Designing a minibinder against a DUF1934 protein

The target is a DUF1934 domain-containing protein from Fructilactobacillus lindneri.

Target sequence: MALKLNHKITGLRRQEMDKKKRGQKISVVIDTQITQEQQSEKHHFAETGQLINIKENWYIRFVEHSETGEVPVTFRVDDSHEVRLTRKAESQLNLLFKQDEKTDNYYVTPYGTMNITVFASKVDAMIDVKNTSGQIEVSYQIITDGETVGNYQIKLHFNA

Starting binder: MLNLKEGFNFLVLIPPLPGAKENIIYIYFKYKDKHKFITIKDGKLTKEELEKLAEEFIKEVEQ

Modelled complex:
């Protein structure tokens, strides 16, 4: 009995270490919309990903698979329900969304680092840790030099 | 490099959100009280091409 208990304990430690290294596996469904000048585009996709908790922050992490390659994406939700989007393509996108606030962000591109202001009119995030499920909805504008250059919406849903 | 003229500003966006599966590049130019929005759908834009587009826009505004 002691040997089976020791094996069982070892199994639990390995399972806990695996969760800390890679997080819990999730299915992520994303719907996005872009409205810029005379154009409106919608995108829908699904990926497998990870739900990771570090201190007060929750991370939804997945990799987009496209014809141009793999693009790591992370959504961070903090304890104030502010959301940060990081997308690492050829450009480096890092946007902070605060409900009804403007944030100043740097957007690194092959053509230079751009200073952009983001105004988020909607920042809704809900994570159900017990069920490993949740959703994020963000509506925002990108503003440069006092001009609104686009309107964006992101809807993300995930579950185990 | 793209400080072509005092009062000229630009922004280049490579889809600023998840799910953009095409190589689309959005270009915004502003000079004086005019602006121009250009979409490149093949996903390839050199710095030289960007500068040429910017110079063309500046000429249009100055006319």
């Amino acid at each position: 009995m002691a040997l089976k208990l020791n094996h069982k304990i070892t199994g639990l430690r390995r399972q806990e270490m695996d969760k800390k290294k890679r997080g819990q596996k999730i299915s992520v469904v994303i719907d996005t919309q872009i409205t810029q000048e005379q154009q409106s585009e919608k995108h829908h996709f699904a990926e497998t990903g990870q739900l990771i908790n570090i201190k007060e922050n929750w991370y939804i992490r997945f990799v987009e698979h496209s014809e141009t390659g793999e693009v790591p994406v992370t959504f961070r939700v903090d304890d104030s329900h502010e959301v940060r989007l990081t997308r690492k393509a050829e450009s480096q996108l890092n946007l902070l969304f605060k409900q009804d606030e403007k944030t100043d962000n740097y957007y690194v591109t092959p053509y230079g680092t751009m200073n952009i202001t983001v105004f988020a009119s909607k920042v809704d995030a809900m994570i159900d840790v017990k069920n490993t499920s949740g959703q994020i909805e963000v509506s925002y504008q990108i503003i440069t030099d006092g001009e609104t250059v686009g309107n964006y919406q992101i809807k993300l849903h995930f579950n185990a | 490099m793209l400080n072509l003229k005092e009062g000229f500003n630009f922004l280049v966006l490579i889809p600023p959100l998840p799910g953009a599966k095409e190589n689309i590049i959005y270009i915004y130019f502003k000079y004086k009280d005019k602006h121009k929005f250009i979409t490149i759908k093949d996903g390839k834009l050199t710095k030289e091409e960007l500068e040429k587009l910017a110079e063309e826009f500046i000429k249009e505004v100055e006319q």

Every structure and outcome here comes from a predictive model, and no binding was measured.

Trial 1. Problem: What does p.Asn9Arg, in the binder's first strand, do to the starting design? Solution: By the model, binding is about as likely as before. Asn9 hydrogen-bonds to target Asp145, and arginine forms a salt bridge with the same residue. One polar link seems to substitute for another, and the starting design remains the incumbent.

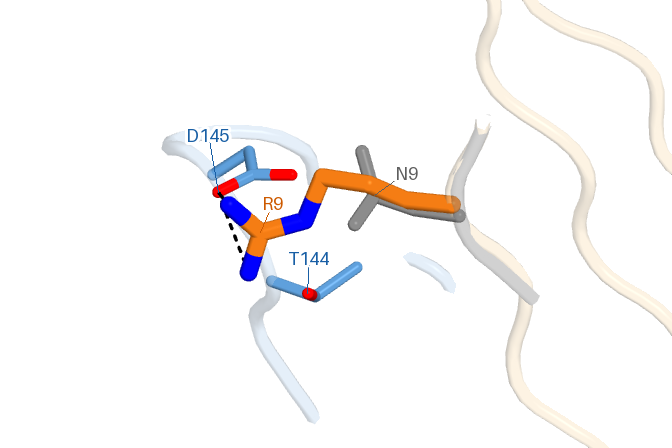
Binder edit p.Asn9Arg beside target Thr144 and Asp145, with the old side chain gray, the new one orange and target residues blue. In every panel, a dashed line is a polar contact in that particular model; some don't hold up in repeat predictions, and the text doesn't count them.

Trial 2. Problem: How does the binder fare with p.Phe10Tyr in strand 1, p.Leu17Ile in the following loop and p.Tyr28Phe in strand 2? Solution: The model rates it more likely to bind, making it the new incumbent. Tyr10 still rests against target Met114 and adds a hydrogen bond to the backbone of target Tyr111. Ile17 keeps leucine's target partners (Thr32, Ile34, Tyr152 and Ile154), as Phe28 keeps tyrosine's (Thr144, Glu147 and Val149). Binder Pro16 also gains contact with target Tyr107. The added hydrogen bond may help, but no edit can be credited alone.

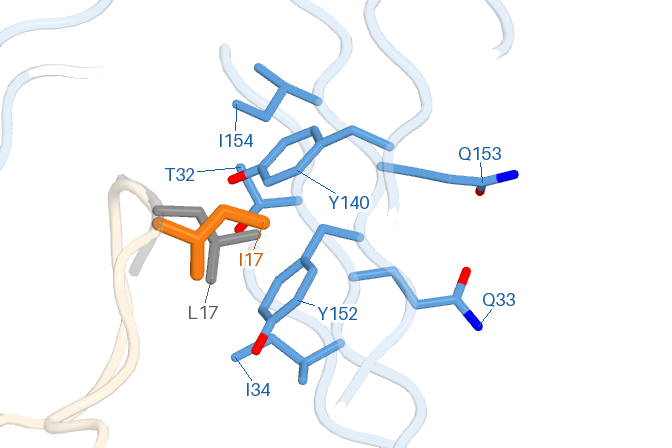
Binder edit p.Leu17Ile with target Thr32, Ile34, Tyr152, Ile154 and their neighbors.

Trial 3. Problem: What follows from p.Pro15Ile in the loop, p.Phe28Leu in strand 2 and p.His35Phe in strand 3? Solution: Predicted binding becomes far less likely, and the edits are dropped. Pro15 sits against target Ile34, which isoleucine only grazes. Leu28 scarcely reaches the target Thr144 and Val149 surface that the aromatic ring covered. Phe35 gains contact with target Glu147, but binder Asn9 and Lys30 lose their hydrogen bonds to target Asp145. Looser packing may explain the fall, though the blame cannot be divided.

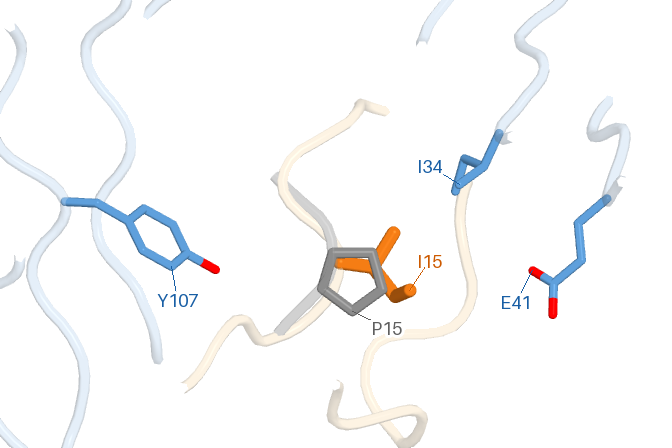
Binder edit p.Pro15Ile with target Ile34, Glu41 and Tyr107.

Trial 4. Problem: Does p.Lys41Arg, in the binder loop after strand 3, change the prediction? Solution: Hardly, so the incumbent stays. Lysine only brushes target Gln39, whereas arginine hydrogen-bonds to it and pairs with the charge of target Glu41. Meanwhile binder Pro16 and Pro18 lose packing against target Tyr107 and Thr32, respectively, which may offset the gain.

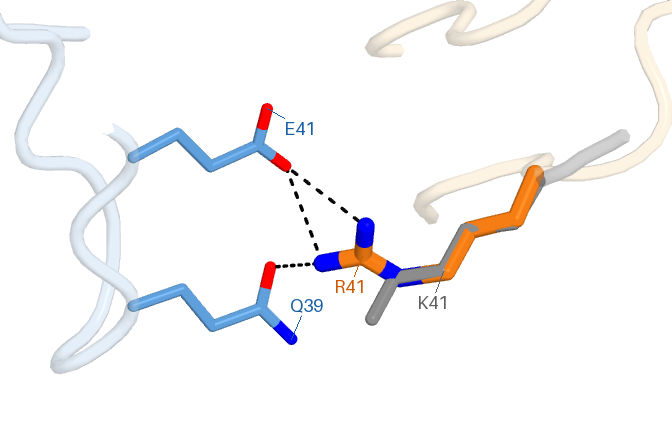
Binder edit p.Lys41Arg with target Gln39 and Glu41.

Trial 5. Problem: What happens when p.Ile17Val shortens a side chain in the loop after strand 1? Solution: The modelled chance of binding holds steady, and Ile17 is retained. Valine reaches the same target residues: Thr32, Ile34, Tyr152 and Ile154. This largely hydrophobic patch appears to accept a slightly smaller nonpolar side chain.

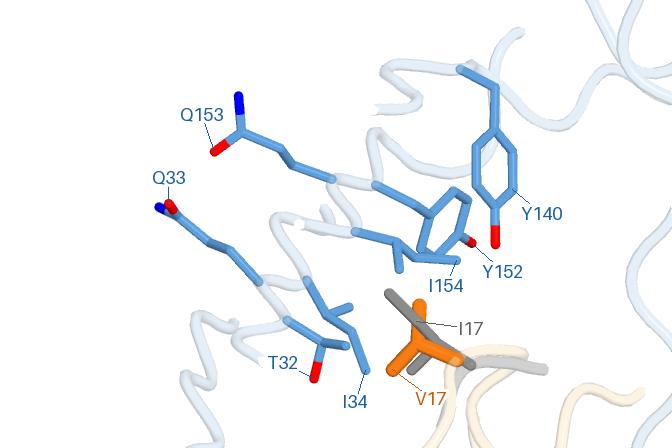
Binder edit p.Ile17Val with target Thr32, Ile34, Tyr152, Ile154 and nearby residues.

Trial 6. Problem: What is the effect of p.Gly19Ser, further along that loop? Solution: The variant is about as likely to bind, by the model, and is not carried forward. Glycine's backbone hydrogen-bonds to target His43 and Glu64. Serine keeps the Glu64 bond and leans against His43 instead, suggesting there is room for a small side chain.

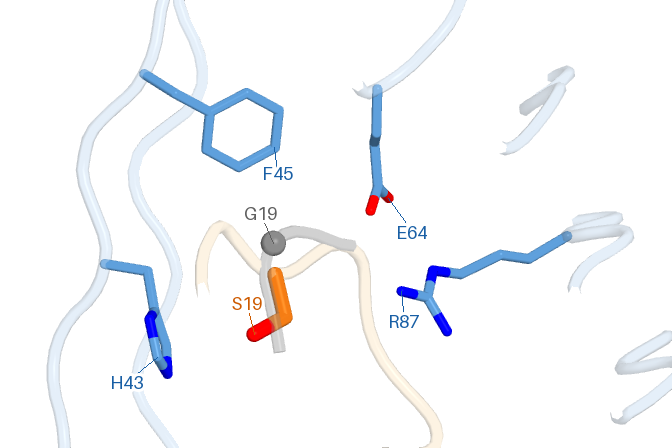
Binder edit p.Gly19Ser with target His43, Phe45, Glu64 and Arg87.

Trial 7. Problem: How do p.Leu11Met in strand 1, p.Pro18Ser in the loop and p.Leu50Tyr in the helix act together? Solution: They leave the binder much less likely to bind in the model, and are discarded. In the incumbent, Leu11 meets target Met114, Ile116 and Thr144, Pro18 nestles among target Thr32, Phe45, Phe75 and Leu85, and Leu50 touches target Tyr111. The variant cannot be placed reliably, so its contacts are unknown. Putting polar, flexible serine in proline's hydrophobic pocket is one plausible cause, but either other edit could contribute.

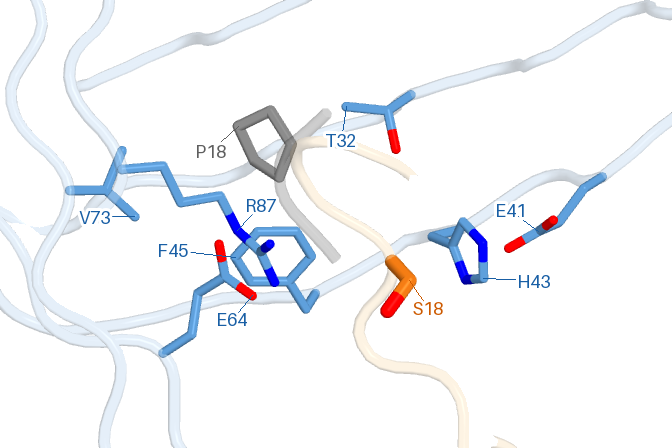
Binder edit p.Pro18Ser, overlaid on the incumbent's pose, with target Thr32, His43, Phe45, Arg87 and their neighbors.

Trial 8. Problem: What does p.Asn9Gly do in strand 1? Solution: It makes binding less likely, by the model, so Asn9 stays. Asparagine touches and hydrogen-bonds to target Asp145, while glycine makes no lasting contact with the target. Since arginine is tolerated, the position seems to benefit from a side chain that engages Asp145. Glycine may also loosen the strand.

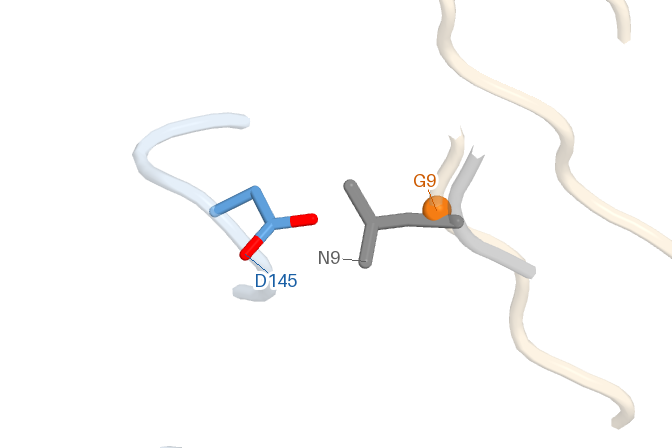
Binder edit p.Asn9Gly beside target Asp145.

Trial 9. Problem: What comes of combining the loop edits p.Ile24Thr and p.Lys41Tyr with p.Tyr26Arg in strand 2? Solution: The prediction barely moves, and the incumbent stands. Arg26 trades tyrosine's contact with target Gln36 and hydrogen bond to target Glu41 for a salt bridge with that glutamate. Thr24 only skims the same glutamate, where isoleucine made firm contact. Binder Tyr41, like lysine, hardly reaches target Gln39. The charge pair may compensate for reduced packing.

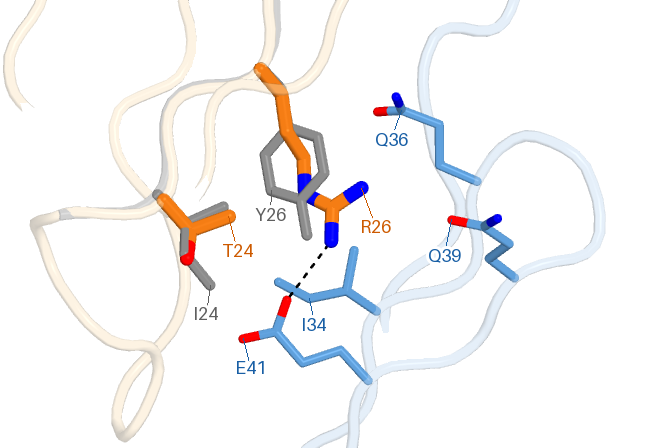
Binder edits p.Tyr26Arg and p.Ile24Thr with target Ile34, Gln36, Gln39 and Glu41.

Trial 10. Problem: How does the binder respond to p.Asn9Gln in strand 1 with p.Ile14Leu and p.Ile17Asp in the loop? Solution: The model finds it less likely to bind, and none of the edits is kept. Gln9 touches target Asp145 without asparagine's hydrogen bond. Leu14 lacks isoleucine's backbone bond to target Tyr107 and its contact with target Tyr111. Asp17 keeps target Thr32 and Ile154 but loses Ile34 and Tyr152. A charge in that hydrophobic patch is a reasonable suspect, although this trial does not isolate it.

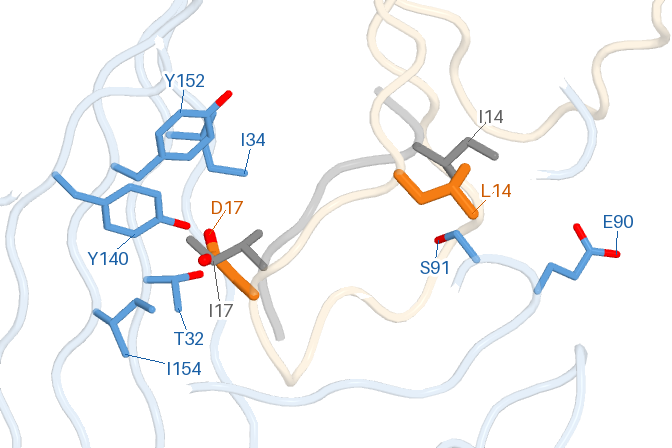
Binder edits p.Ile17Asp and p.Ile14Leu with target Thr32, Ile34, Ser91, Tyr152, Ile154 and nearby residues.

Trial 11. Problem: What is the result of p.Leu50Phe in the helix? Solution: Binding is predicted to be less likely, so Leu50 remains. Leucine lies against target Tyr111, but phenylalanine holds no consistent target contact, and binder Pro15, Pro16 and Pro18 each lose some packing. An aromatic ring may fit poorly here, which would also agree with the tyrosine in trial 7.

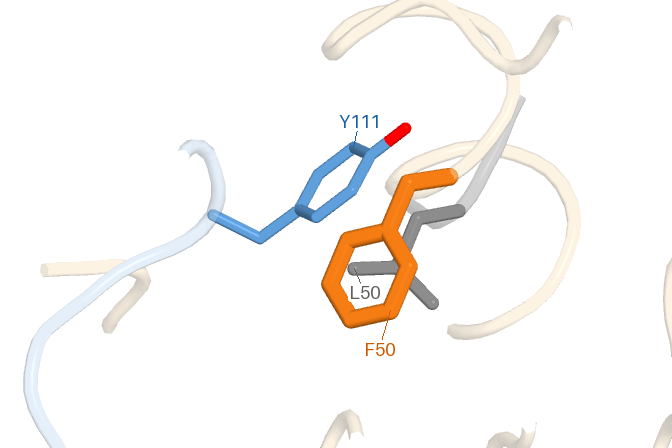
Binder edit p.Leu50Phe beside target Tyr111.

Trial 12. Problem: What does the loop edit p.Ile14Leu do alone? Solution: Modelled binding is essentially as likely as for the incumbent, which keeps its place. Leucine preserves the backbone bond to target Tyr107 and the contact with target Tyr111, and also meets target Ser91 and Pro110. The decline in trial 10 therefore probably comes from the other edits or from the combination.

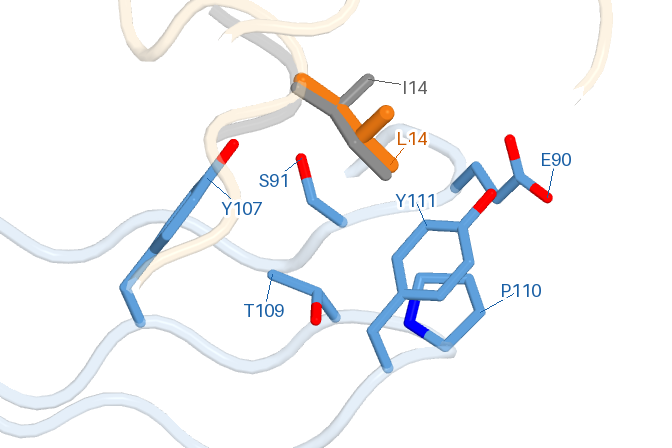
Binder edit p.Ile14Leu with target Ser91, Tyr107, Pro110, Tyr111 and their neighbors.

Trial 13. Problem: How does p.Phe37Arg, in strand 3, compare with the incumbent? Solution: The two are about equally likely to bind, by the model, and the edit is set aside. Phenylalanine covers target Gln36, Glu37 and Val149, whereas arginine forms salt bridges with target Glu37 and Glu147. Binder Asn9 also loses its hydrogen bond to target Asp145. This acidic surface seems to accept either a ring or a positive charge.

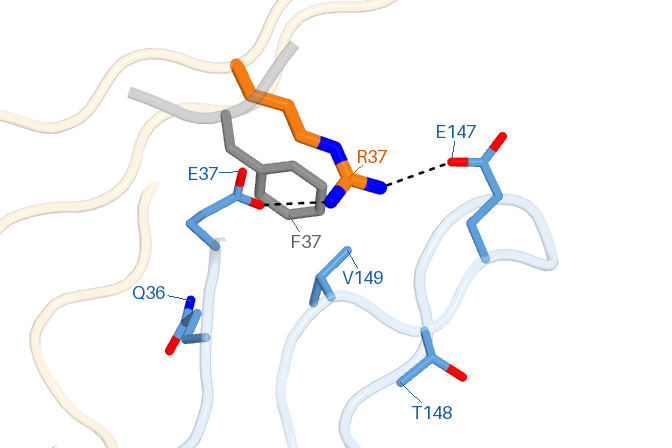
Binder edit p.Phe37Arg with target Gln36, Glu37, Glu147, Thr148 and Val149.

Trial 14. Problem: What happens with p.Leu11Ala in strand 1, p.Ile17Tyr in the loop and p.Tyr26Trp in strand 2? Solution: The model sees little difference, leaving the incumbent in place. Ala11 gives up most of leucine's contact with target Met114, Ile116 and Thr144. Tyr17 keeps target Thr32, Ile34 and Tyr152 and exchanges Ile154 for His43. Trp26 retains target Gln36 and reaches target Tyr152, but loses the hydrogen bond to target Glu41. The larger rings might mask a cost from alanine, so Leu11 is not shown to be dispensable.

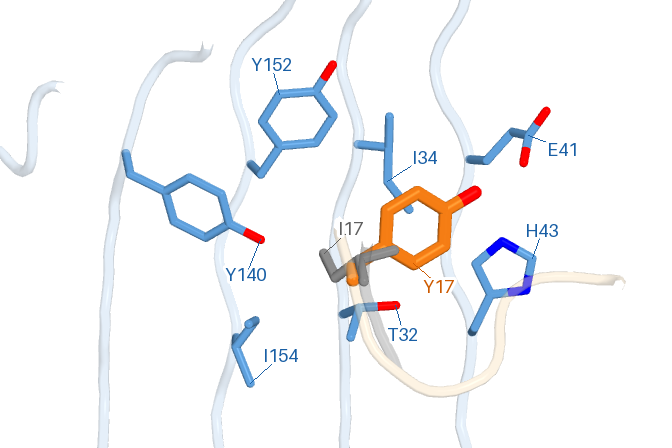
Binder edit p.Ile17Tyr with target Thr32, Ile34, His43, Tyr152, Ile154 and nearby residues.

Trial 15. Problem: What is the outcome of p.Tyr10Ser in strand 1 with p.Pro16Glu and p.Ile17Val in the loop? Solution: This variant is less likely to bind, by the model, and is not adopted. Ser10 loses tyrosine's contact with target Met114 and its bond to the backbone of target Tyr111. Glu16 keeps target Tyr152 but not proline's contacts with target Leu93 and Tyr107 or its backbone bond to target Tyr140. Val17 keeps its partners and is neutral alone, which points toward one or both of the other edits.

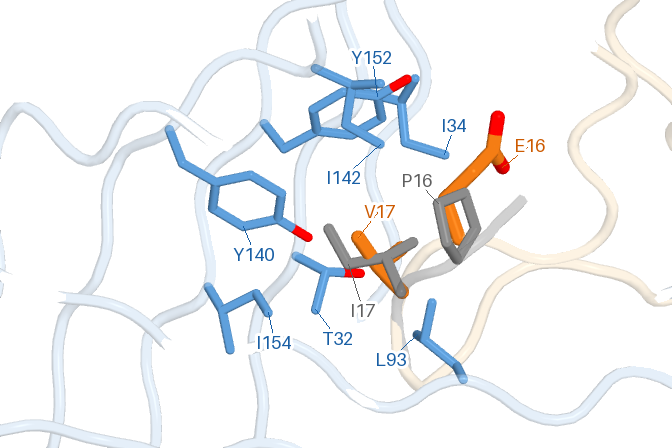
Binder edits p.Ile17Val and p.Pro16Glu with target Ile34, Leu93, Tyr140, Tyr152 and their neighbors.

Trial 16. Problem: What does p.Thr39Glu do in strand 3? Solution: The predicted likelihood of binding falls, so threonine stays. Binder Thr39 hydrogen-bonds to target Gln39, which glutamate only brushes. The lost bond may matter, as may adding negative charge near target Glu37 and Glu41.

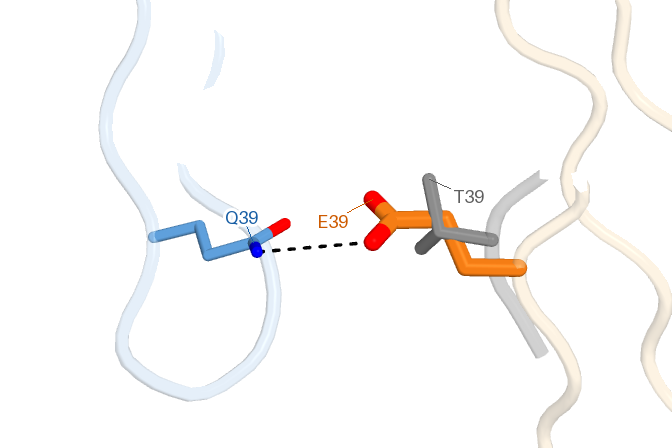
Binder edit p.Thr39Glu beside target Gln39.

Trial 17. Problem: What follows from p.Pro15Ala, in the loop after strand 1? Solution: The binder becomes more likely to bind, by the model, and is the new incumbent. Proline rests on target Ile34, whereas alanine's backbone hydrogen-bonds to target Arg87. Binder Ala20 also bonds to that arginine, and binder Glu22 to the backbone of target Glu90. Binder Pro16 shifts onto target Ile34, leaving Leu93, Tyr107 and Tyr140. Removing the ring seems to let the loop resettle. Isoleucine also removes it, in trial 3, so small size may matter, though other edits cloud that comparison.

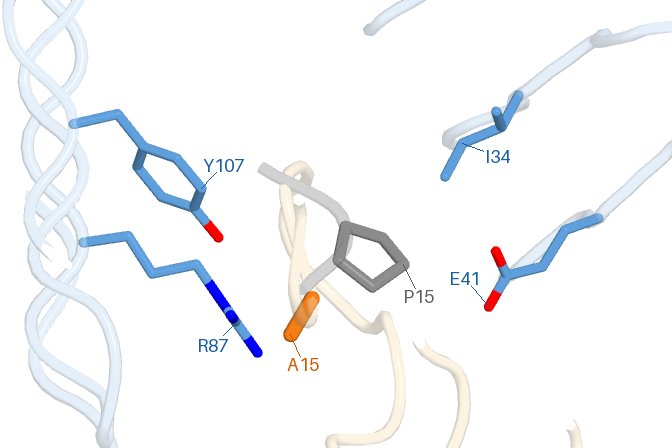
Binder edit p.Pro15Ala with target Ile34, Glu41, Arg87 and Tyr107.

Trial 18. Problem: What does p.Glu22Pro do in the same loop? Solution: By the model, binding becomes more likely, and the edit joins the incumbent. Glu22 hydrogen-bonds to the backbone of target Glu90 but also brings two negative charges close together. Proline gives up the bond, removes the repulsion and only grazes target Thr68, while binder Lys47 gains contact with target Tyr111. Charge relief or a stiffer loop could account for the gain.

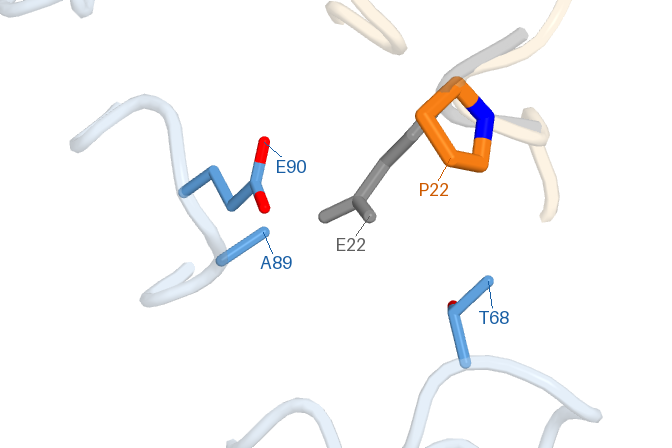
Binder edit p.Glu22Pro with target Thr68, Ala89 and Glu90.

The best design carries p.Phe10Tyr, p.Pro15Ala, p.Leu17Ile, p.Glu22Pro and p.Tyr28Phe. By the model, it is far more likely to bind than the starting design, and its interface is predicted with confidence.

Final binder: MLNLKEGFNYLVLIAPIPGAKPNIIYIFFKYKDKHKFITIKDGKLTKEELEKLAEEFIKEVEQ

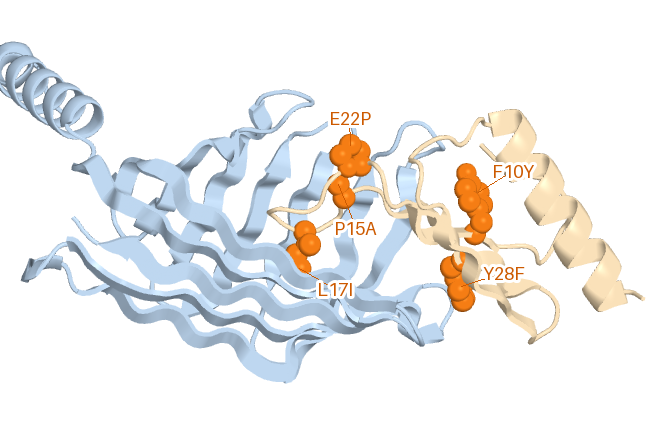
The whole final complex, with the target pale blue, the binder pale orange and side chains that differ from the start shown as orange spheres.

The predictions favor a binder whose first strand and following loop cover the target's hydrophobic patches. Binder Tyr10, Leu11 and Val12 lie against target Met114, while binder Tyr10, Val12, Ile14, Leu45, Lys47 and Leu50 gather around target Tyr111. Position 50 does better with leucine than phenylalanine, and position 14 takes isoleucine or leucine. Binder position 17 suits an uncharged, largely hydrophobic side chain against target Ile34 and Tyr152, with Pro18 beside target Phe45 and Leu85. Alanine at binder position 15 is favored over proline, with backbone bonds from the loop to target Arg87.

Along the rest of the binder's sheet, the predictions support an aromatic ring at position 28, over target Thr144 and Val149, and asparagine or arginine at position 9, facing target Asp145. Added arginines near the target's glutamates are tolerated without a gain. The features to avoid are glycine at binder position 9, phenylalanine at 50 and glutamate at 22 or 39. Acidic residues at 16 or 17 and serine at 10 or 18 also look unfavorable, but that evidence comes only from combined edits.